# Reading an antibody interface on a Bacillus MerR-type protein

The target, an HTH MerR-type domain-containing protein from Bacillus, or possibly one domain of it: MDSYKLTKSDVIKIFNTTKETLRFYEEKGLVQPKVGKNNYRLYGNEDLQRISQIFFCKDMGFSIEEIDLVINKRNIINNMNTRI

The starting antibody Fv: VH: QVQLPESGPRLVKPSETLSLTCSVSGESINNRFKVWTWIRQHPGKGLEWIGNIFFLGTTLYSPSLKTRLTISIDTSKNQFYLRLNSATAADTAVYYCARSGGGSGNPWEFNFAMDVWGQGTTVTVSS VL: DIVMTQSPLSLPVTPGEPASISCRSSQSLVDSNGNNYLDWYLQKPGQSPQLLIYLASKRASGVPDRFSGSGSGTYFTLKISRVEAEDVGVYYCMQNDYLPLTFGQGTKVEIK

This is the structural model for those sequences.
Amino acid sequence: MDSYKLTKSDVIKIFNTTKETLRFYEEKGLVQPKVGKNNYRLYGNEDLQRISQIFFCKDMGFSIEEIDLVINKRNIINNMNTRI
Amino acid sequence: QVQLPESGPRLVKPSETLSLTCSVSGESINNRFKVWTWIRQHPGKGLEWIGNIFFLGTTLYSPSLKTRLTISIDTSKNQFYLRLNSATAADTAVYYCARSGGGSGNPWEFNFAMDVWGQGTTVTVSS
Amino acid sequence: DIVMTQSPLSLPVTPGEPASISCRSSQSLVDSNGNNYLDWYLQKPGQSPQLLIYLASKRASGVPDRFSGSGSGTYFTLKISRVEAEDVGVYYCMQNDYLPLTFGQGTKVEIK
Repeated sequence: MDSYKLTKSDVIKIFNTTKETLRFYEEKGLVQPKVGKNNYRLYGNEDLQRISQIFFCKDMGFSIEEIDLVINKRNIINNMNTRI
Repeated sequence: QVQLPESGPRLVKPSETLSLTCSVSGESINNRFKVWTWIRQHPGKGLEWIGNIFFLGTTLYSPSLKTRLTISIDTSKNQFYLRLNSATAADTAVYYCARSGGGSGNPWEFNFAMDVWGQGTTVTVSS
Repeated sequence: DIVMTQSPLSLPVTPGEPASISCRSSQSLVDSNGNNYLDWYLQKPGQSPQLLIYLASKRASGVPDRFSGSGSGTYFTLKISRVEAEDVGVYYCMQNDYLPLTFGQGTKVEIK
């Protein structure tokens, strides 16, 4: 069974980003990839979705702090909307 | 309206290279939130994912085809391509190109769901 | 590879009646946020496949609300509340949580 998740190298190339940027997102808790053997990061759909959202906000000029708030505010707003 | 016509030779001789073009119209292929995909369907059988390519040229390939497979992209022509070397009769199929990257074109729901498909082109590998 | 198993493989239907197709994955497709990376496609006779359902339960643009998807983890269901003649064709589930992406073997829906 040869199924797999994406590596950090894959993600760097896909999004045209850097190892340092991905480490920074991980340290901020914005992206939390699974840790495989030999401490390699394994990126699944939830990680790609989050990275896509971060880059979308960066393209709009948001700072990392604003991106964290936008992502959390969207979740909060959605939860409030479902309560009525 | 986004369309993805496939084109290329319909007959390929064994050992030669199967080459197809997907021409994208209705949007730019140079989009970091979209994924461009090749799928095939063998006669009387189901669907098989071949691989995909991202806007900067990163590829993900089916492991069973990887050693023979090249997918490439030319953003200036708004096209992406399939090359499958050393063709055999087992490569006879209908080939589709498709767009992925969000079920509704929404970067918030980025995923590999294929929301737009080409019409398909039949390729026969035969002497 | 993740094996996707559909049931039934052939489904004769009467227009106006409900229909149900199941899909089982050899590994869980749910992530930590509760998203399930399972799609449903319909290939009508002589046509390309079309996306019906993505993320297990979300209808693609233009898909009638008689189509619904449900399930989580390893077991998923596509339901058609009232089958119409235009719904005939082959239905495929597909997982996109692991590489390579893999499809079920298909369920042929036809009017009896």

The site spans the target's N-terminal stretch, S3 to N16, and a mostly helical face from N45 to D59. Binder residues are always marked heavy or light and numbered sequentially along each chain; unmarked residues are the target's. Every structure and effect on binding here is computed, not measured. Each step edits the parent sequence, meaning the best design so far.

## The heavy loops and CDR-L3

Step 1 combines heavy R32V, heavy F54Y and light P100Y. Heavy R32 lies against F55 and forms a salt bridge with D59, heavy F54 rests on I14, and light P100 grazes D2 and S3. Is this variant worth synthesizing for tighter binding?

No, it is predicted to bind far worse. The pose shifts, with heavy V32 meeting F15, heavy Y54 still on I14 and light Y100 brushing Y4. Valine cannot pair with D59, a plausible cost.

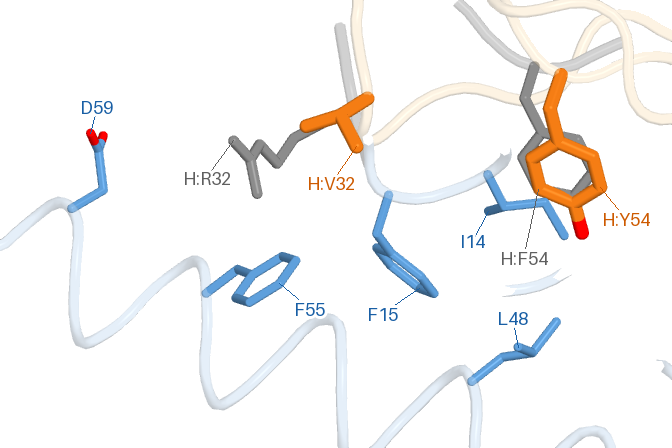
Heavy R32V and F54Y near I14, F15, F55 and D59, with old side chains gray, new ones orange and target residues blue. Each close-up shows one of several predicted models, with close polar atoms joined by dashes; the text counts only contacts that most of the models share.

Step 2 makes heavy F112G and light P100M. Heavy F112 covers L48, while light P100 scarcely reaches the target. Would you keep this variant or drop it?

Drop it; predicted binding suffers. Light M100 reaches Y4, but heavy G112 has no lasting contact and light D97 lets go of K5. Uncovering the hydrophobic L48 may outweigh the gain.

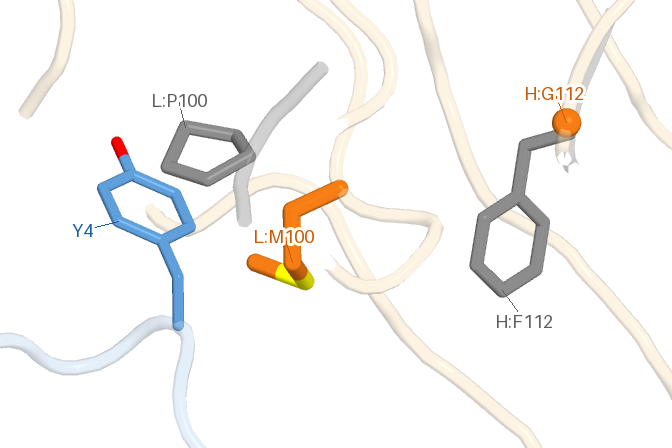
Light P100M and heavy F112G with Y4, the old binder overlaid on the new pose.

Step 3 makes heavy F110I and light S32D. Heavy F110 sits against L48 and S52, and light S32 hydrogen-bonds to E46 through both backbone and side chain. Is this a poorer binder than the parent sequence?

Yes, a poorer one by prediction. Heavy I110 meets Q49 and S52, while light D32 trades E46 for a salt bridge with K34. An acid probably makes an awkward neighbor for the acidic E46.

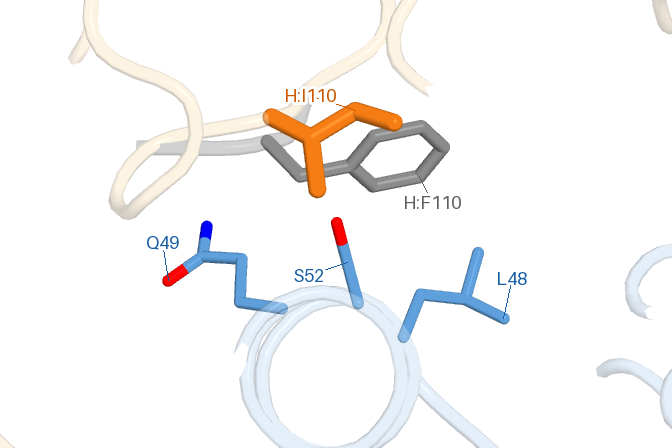
Heavy F110I beside L48, Q49 and S52.

Step 4 combines heavy P107S, light Y37D and light L99M. Heavy P107 touches F56 and light Y37 touches N45. Light L99 contacts Y4 and L6, with a backbone hydrogen bond to Y4. Do these edits weaken or strengthen the grip?

They weaken the modelled grip greatly. Heavy S107 stays on F56 and light M99 keeps Y4, but L6 is released and light D37 finds no stable partner. Reduced packing is a likely cause.

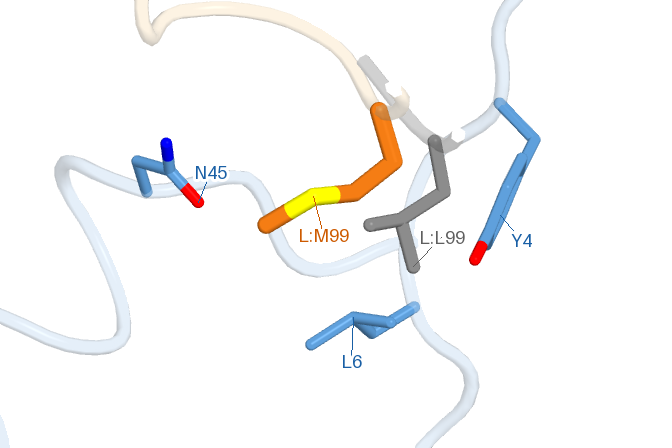
Light L99M beside Y4, L6 and N45.

## Around Q49, S52 and Q53

Step 5 brings heavy F110L, light D97N and light P100V. Heavy F110 contacts L48 and S52, light D97 holds K5 by a salt bridge and a backbone hydrogen bond, and light P100 skims D2 and S3. Is the binder likely to become stickier?

Yes, it is predicted to be stickier, and all three edits enter the parent sequence. Heavy L110 keeps S52, light N97 leaves K5 and brushes N45, and light V100 settles on Y4. The pose shifts, bringing heavy R32 to F15 and heavy F33 to F55. This reseating may explain the gain, though no edit can be credited alone.

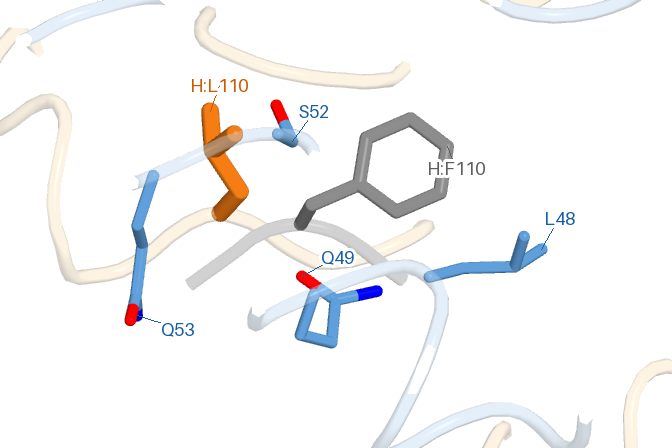
Heavy F110L among L48, Q49, S52 and Q53.

Step 6 makes heavy R32L and light Y37V. Heavy R32 now hydrogen-bonds to the F15 backbone, lies against F15 and F55, and pairs with D59. Light Y37 now rests on Q49. Would this variant hold on more firmly?

No, the prediction is far less firmly. No reliable pose emerges, so new contacts cannot be read. Leucine lacks arginine's charge and side-chain hydrogen bonding, and valine lacks tyrosine's reach; either could matter.

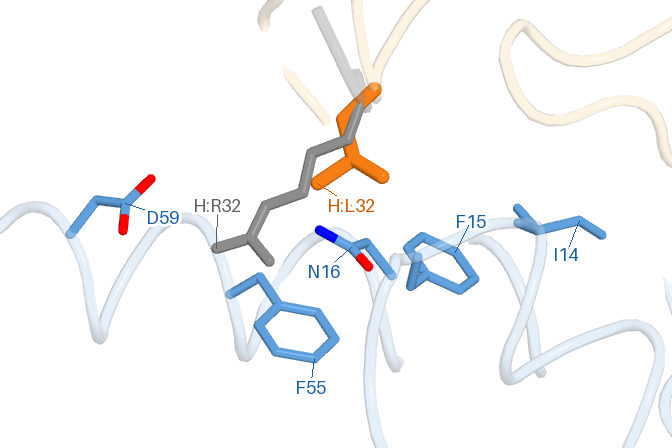
Heavy R32L near F15, F55 and D59.

Step 7 makes heavy L110S and light N33M. Heavy L110 touches S52, and light N33 hydrogen-bonds to R50. Is this one worth making for tighter binding?

Yes, it is expected to bind better, and both edits are carried forward. Heavy S110 only brushes Q49, and light M33 skims E46, R50, I71 and R74. The gains lie nearby: heavy W108 reaches V70, heavy N111 meets Q49, and heavy F112 covers L48. The small serine may let CDR-H3 settle closer.

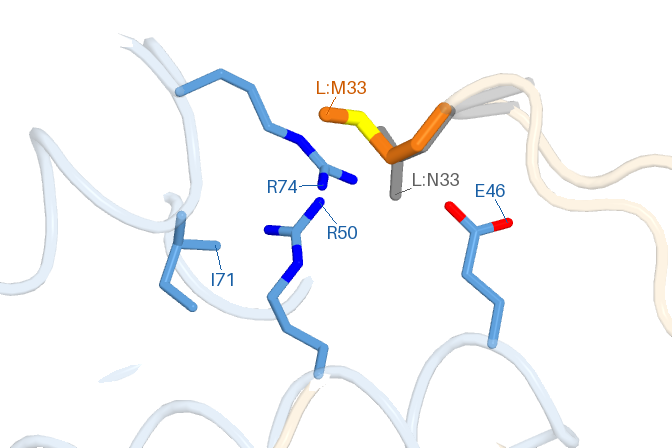
Light N33M near E46, R50, I71 and R74.

Step 8 makes heavy W108T and light N96T. Heavy W108 spans Q53, V70 and I71, while the light N96 backbone hydrogen-bonds to N45. Should this variant be kept or dropped?

Dropped, since computed binding declines. Light T96 preserves the backbone bond. Heavy T108 contacts S52, Q53 and F56 but misses V70 and I71, suggesting that this hydrophobic patch needs a large side chain.

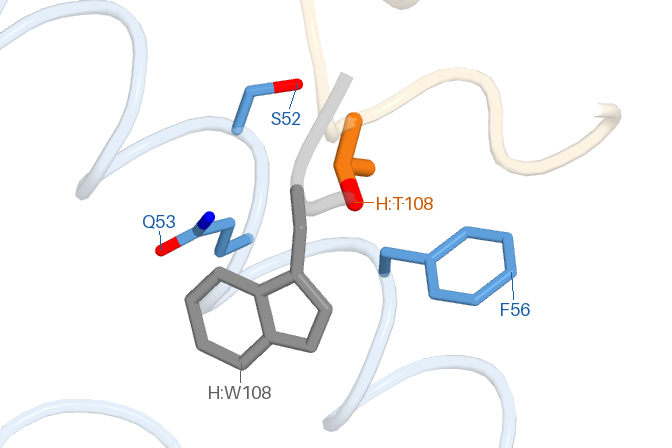
Heavy W108T with S52, Q53 and F56, the old binder overlaid on the new pose.

Step 9 combines light Y37R, Y98E and L99V. Light Y37 leans on Q49, light Y98 grazes S3, Y4 and N45, and light L99 nestles among Y4, L6, G44 and N45. Is the result a poorer binder?

Yes, it is modelled as poorer. Light R37 hydrogen-bonds to Q49 and the light E98 backbone to N45, but light V99 retains only Y4. The new bonds apparently fail to repay the lost packing.

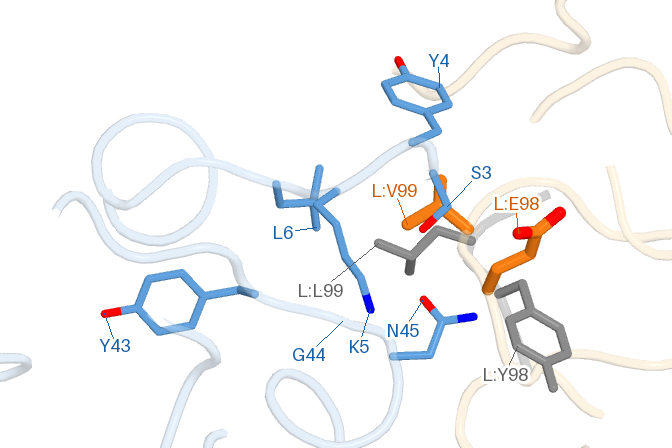
Light L99V and Y98E near Y4, L6, G44 and N45.

Step 10 makes heavy F33P and S110H. Heavy F33 lies across S52, F55 and F56, whereas heavy S110 hardly touches Q49. Does the grip weaken or strengthen?

It weakens sharply in the prediction. Heavy P33 loses steady contact. Heavy H110 hydrogen-bonds to S52 and presses on Q53 and F56, while heavy W108 leaves Q53 and heavy N111 leaves Q49. Lost aromatic packing and crowding could both contribute.

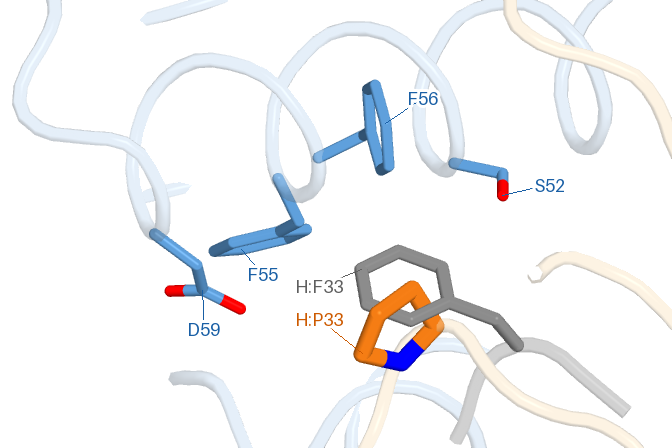
Heavy F33P near S52, F55, F56 and D59.

Step 11 makes heavy N111T and light M33N. Heavy N111 hydrogen-bonds to S52 and the L48 backbone, and its own backbone bonds to Q49. Light M33 has only glancing contacts. Is this variant likely to be stickier?

No, predicted binding is about unchanged, and the parent sequence stays. Heavy T111 keeps just the backbone bond to Q49, and light N33 brushes E46 and R50. Neither replaced side chain seems essential, which hints that the serine mattered more in step 7.

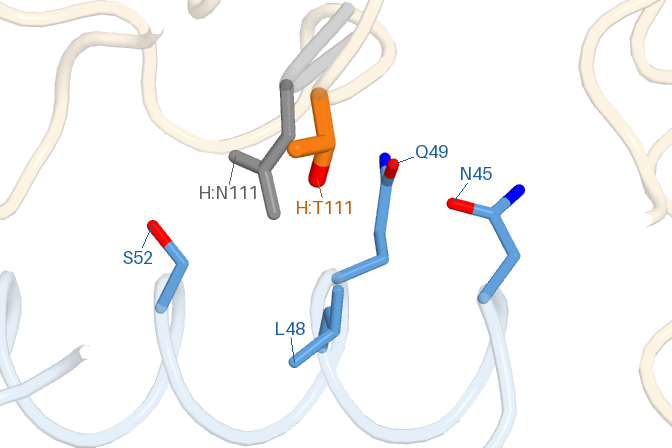
Heavy N111T beside N45, L48, Q49 and S52.

## The N-terminal stretch and the N45–F56 helix

Step 12 makes heavy T58K and L60Y. Heavy T58 rests on I14, and heavy L60 on Y4. Would the binder hold the target more firmly?

No, the computed hold is much looser, and the complex cannot be placed with confidence. Both replacements are larger and the lysine may repel K13, but no contacts are available to check this.

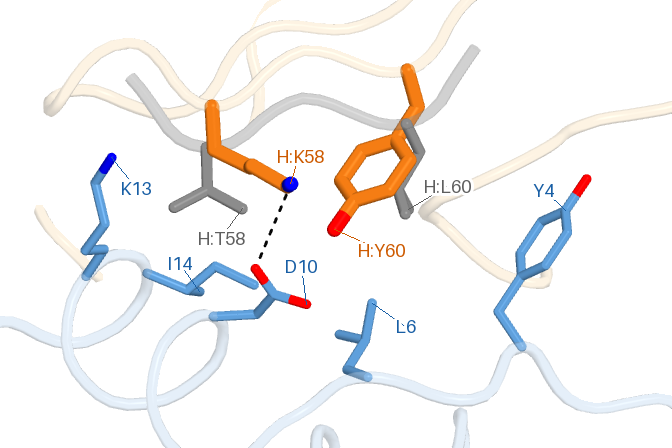
Heavy T58K and L60Y near Y4, L6, D10, K13 and I14.

Step 13 makes heavy P107W and light L99V. Heavy P107 sits on Q53 and F56, and light L99 on Y4, L6, G44 and N45. Would synthesis be worthwhile for tighter binding?

No, binding is expected to be much worse. Heavy W107 reaches F56, M60, F62 and I84, but heavy N111 loses Q49, and light V99 keeps only Y4 and G44. The bulky ring may displace CDR-H3, while valine again falls short of L6.

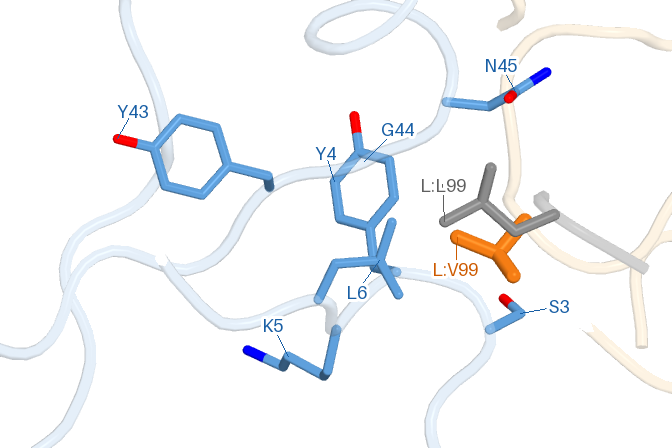
Light L99V near Y4, L6, G44 and N45.

Step 14 combines heavy T59H, light Y37R and light N96Y. Heavy T59 has no regular target contact, light Y37 touches Q49, and the light N96 backbone bonds to N45. Keep it or drop it?

Drop it; modelled binding falls. Heavy H59 stays clear of the target, light Y96 keeps the backbone bond, and light R37 touches N45 and bonds to Q49. Heavy N111 loses its backbone bond to Q49, perhaps through competition with the arginine.

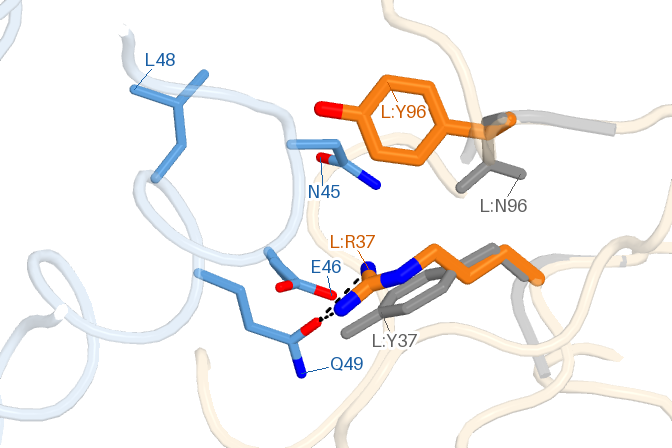
Light Y37R and N96Y near N45, E46, L48 and Q49.

## The rims near D59, N16 and E46

Step 15 makes heavy R32E and light Y98W. Heavy R32 links F15, F55 and D59, while light Y98 lightly touches S3, Y4 and N45. Is this binder poorer than the parent sequence?

Yes, far poorer by prediction. Light W98 finds M1, but heavy E32 has no stable contact. Reversing the charge beside D59 probably turns attraction into repulsion.

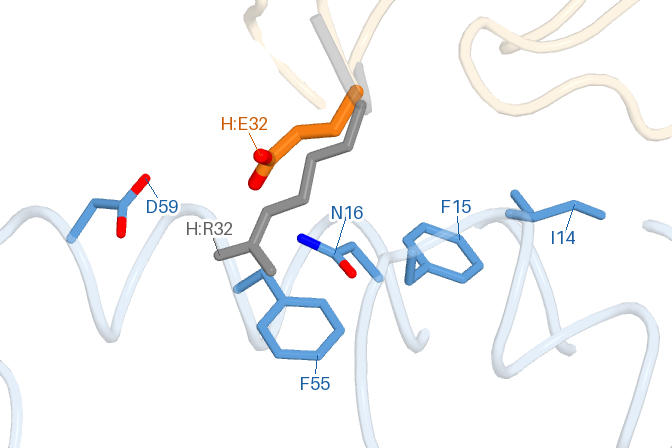
Heavy R32E near F15, F55 and D59.

Step 16 makes heavy R32N and S110Q. Heavy R32 engages F15, F55 and D59, and heavy S110 just reaches Q49. Does this loosen or tighten the grip?

It loosens the predicted grip greatly. Heavy N32 merely grazes F15. Heavy Q110 bonds to S52 and Q53 but, as with histidine, heavy W108 loses Q53 and heavy N111 its backbone bond to Q49. A missing salt bridge and a crowded loop are both plausible causes.

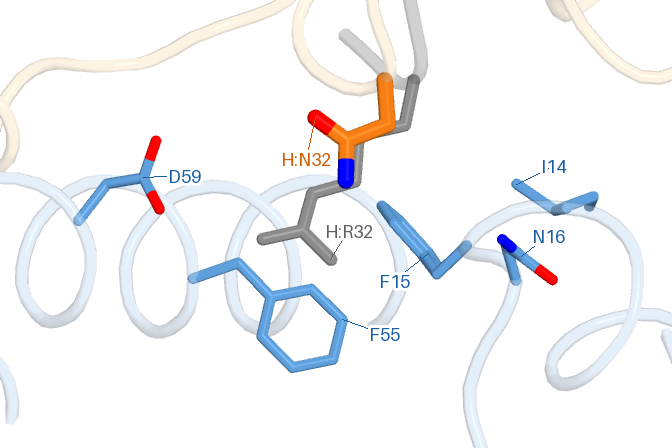
Heavy R32N near F15, F55 and D59.

Step 17 makes heavy L56W and light L99Y. Heavy L56 lies against K13 and N16, and light L99 among Y4, L6, G44 and N45. Will the binder be stickier?

No, it is computed to be much less sticky, with no trustworthy pose. The aromatic rings may be too large for spaces that fit leucine.

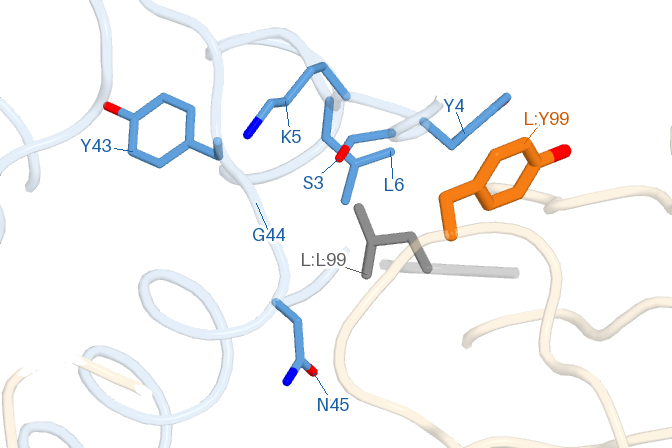
Light L99Y near Y4, L6, G44 and N45, the variant overlaid on the earlier design's pose.

Step 18 makes heavy F54M and light S32E. Heavy F54 covers I14, and light S32 hydrogen-bonds to E46. Would this version hold on more firmly?

No, a far weaker hold is predicted, and the pose is too uncertain to read. As in step 3, an acid near E46 is suspect, though losing the ring on I14 may also count.

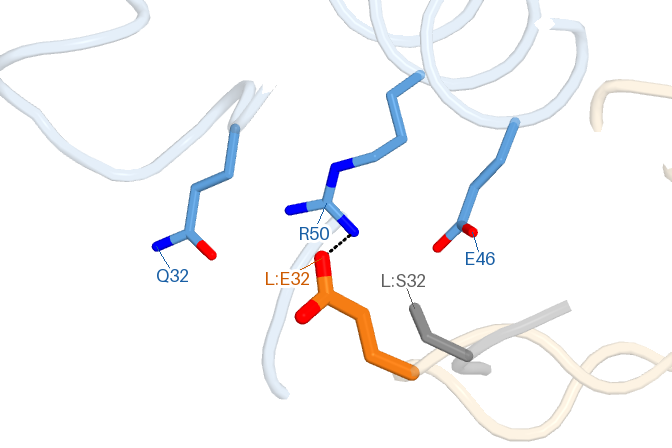
Light S32E near the target's Q32, E46 and R50.

## What this target wants

The best design comes from step 7 and carries heavy F110S with light N33M, D97N and P100V. It is predicted to bind better than the start, with a confidently modelled interface.

Its sequence: VH: QVQLPESGPRLVKPSETLSLTCSVSGESINNRFKVWTWIRQHPGKGLEWIGNIFFLGTTLYSPSLKTRLTISIDTSKNQFYLRLNSATAADTAVYYCARSGGGSGNPWESNFAMDVWGQGTTVTVSS VL: DIVMTQSPLSLPVTPGEPASISCRSSQSLVDSMGNNYLDWYLQKPGQSPQLLIYLASKRASGVPDRFSGSGSGTYFTLKISRVEAEDVGVYYCMQNNYLVLTFGQGTKVEIK

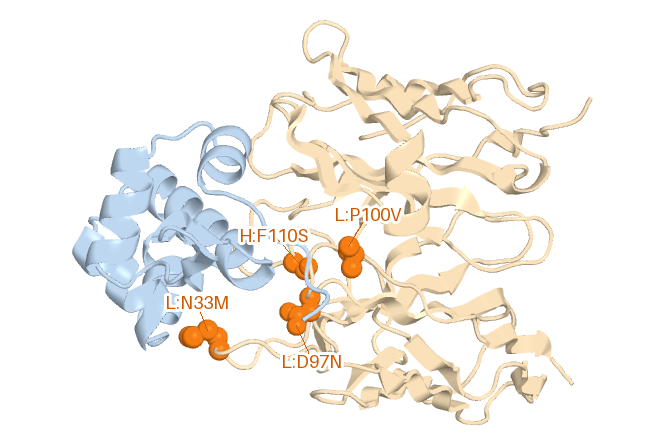
The final complex, with the target pale blue, the binder pale orange and side chains that differ from the start as orange spheres.

Since edits always come in groups, preferences at single positions are inferences. The predictions favor arginine at heavy 32, long enough to reach F15 and F55 and charged to pair with D59. They favor aromatic rings at heavy 33 for F55 and F56, heavy 54 for I14, heavy 108 for V70 and I71, and heavy 112 for L48. Compact residues suit heavy 107 and 110, apparently leaving the heavy 111 backbone free to bond with Q49.

On the light chain, they favor leucine at 99 against Y4 and L6, valine at 100 on Y4, tyrosine at 37 on Q49, and a small neutral hydrogen-bond donor at 32 for E46. The salt bridge to K5 appears dispensable.

The predictions argue against acids facing D59 or E46, extra bulk at heavy 56, 58, 60 and 107, and either shrinking or enlarging light 99. They also discourage new contacts that come at the cost of established packing.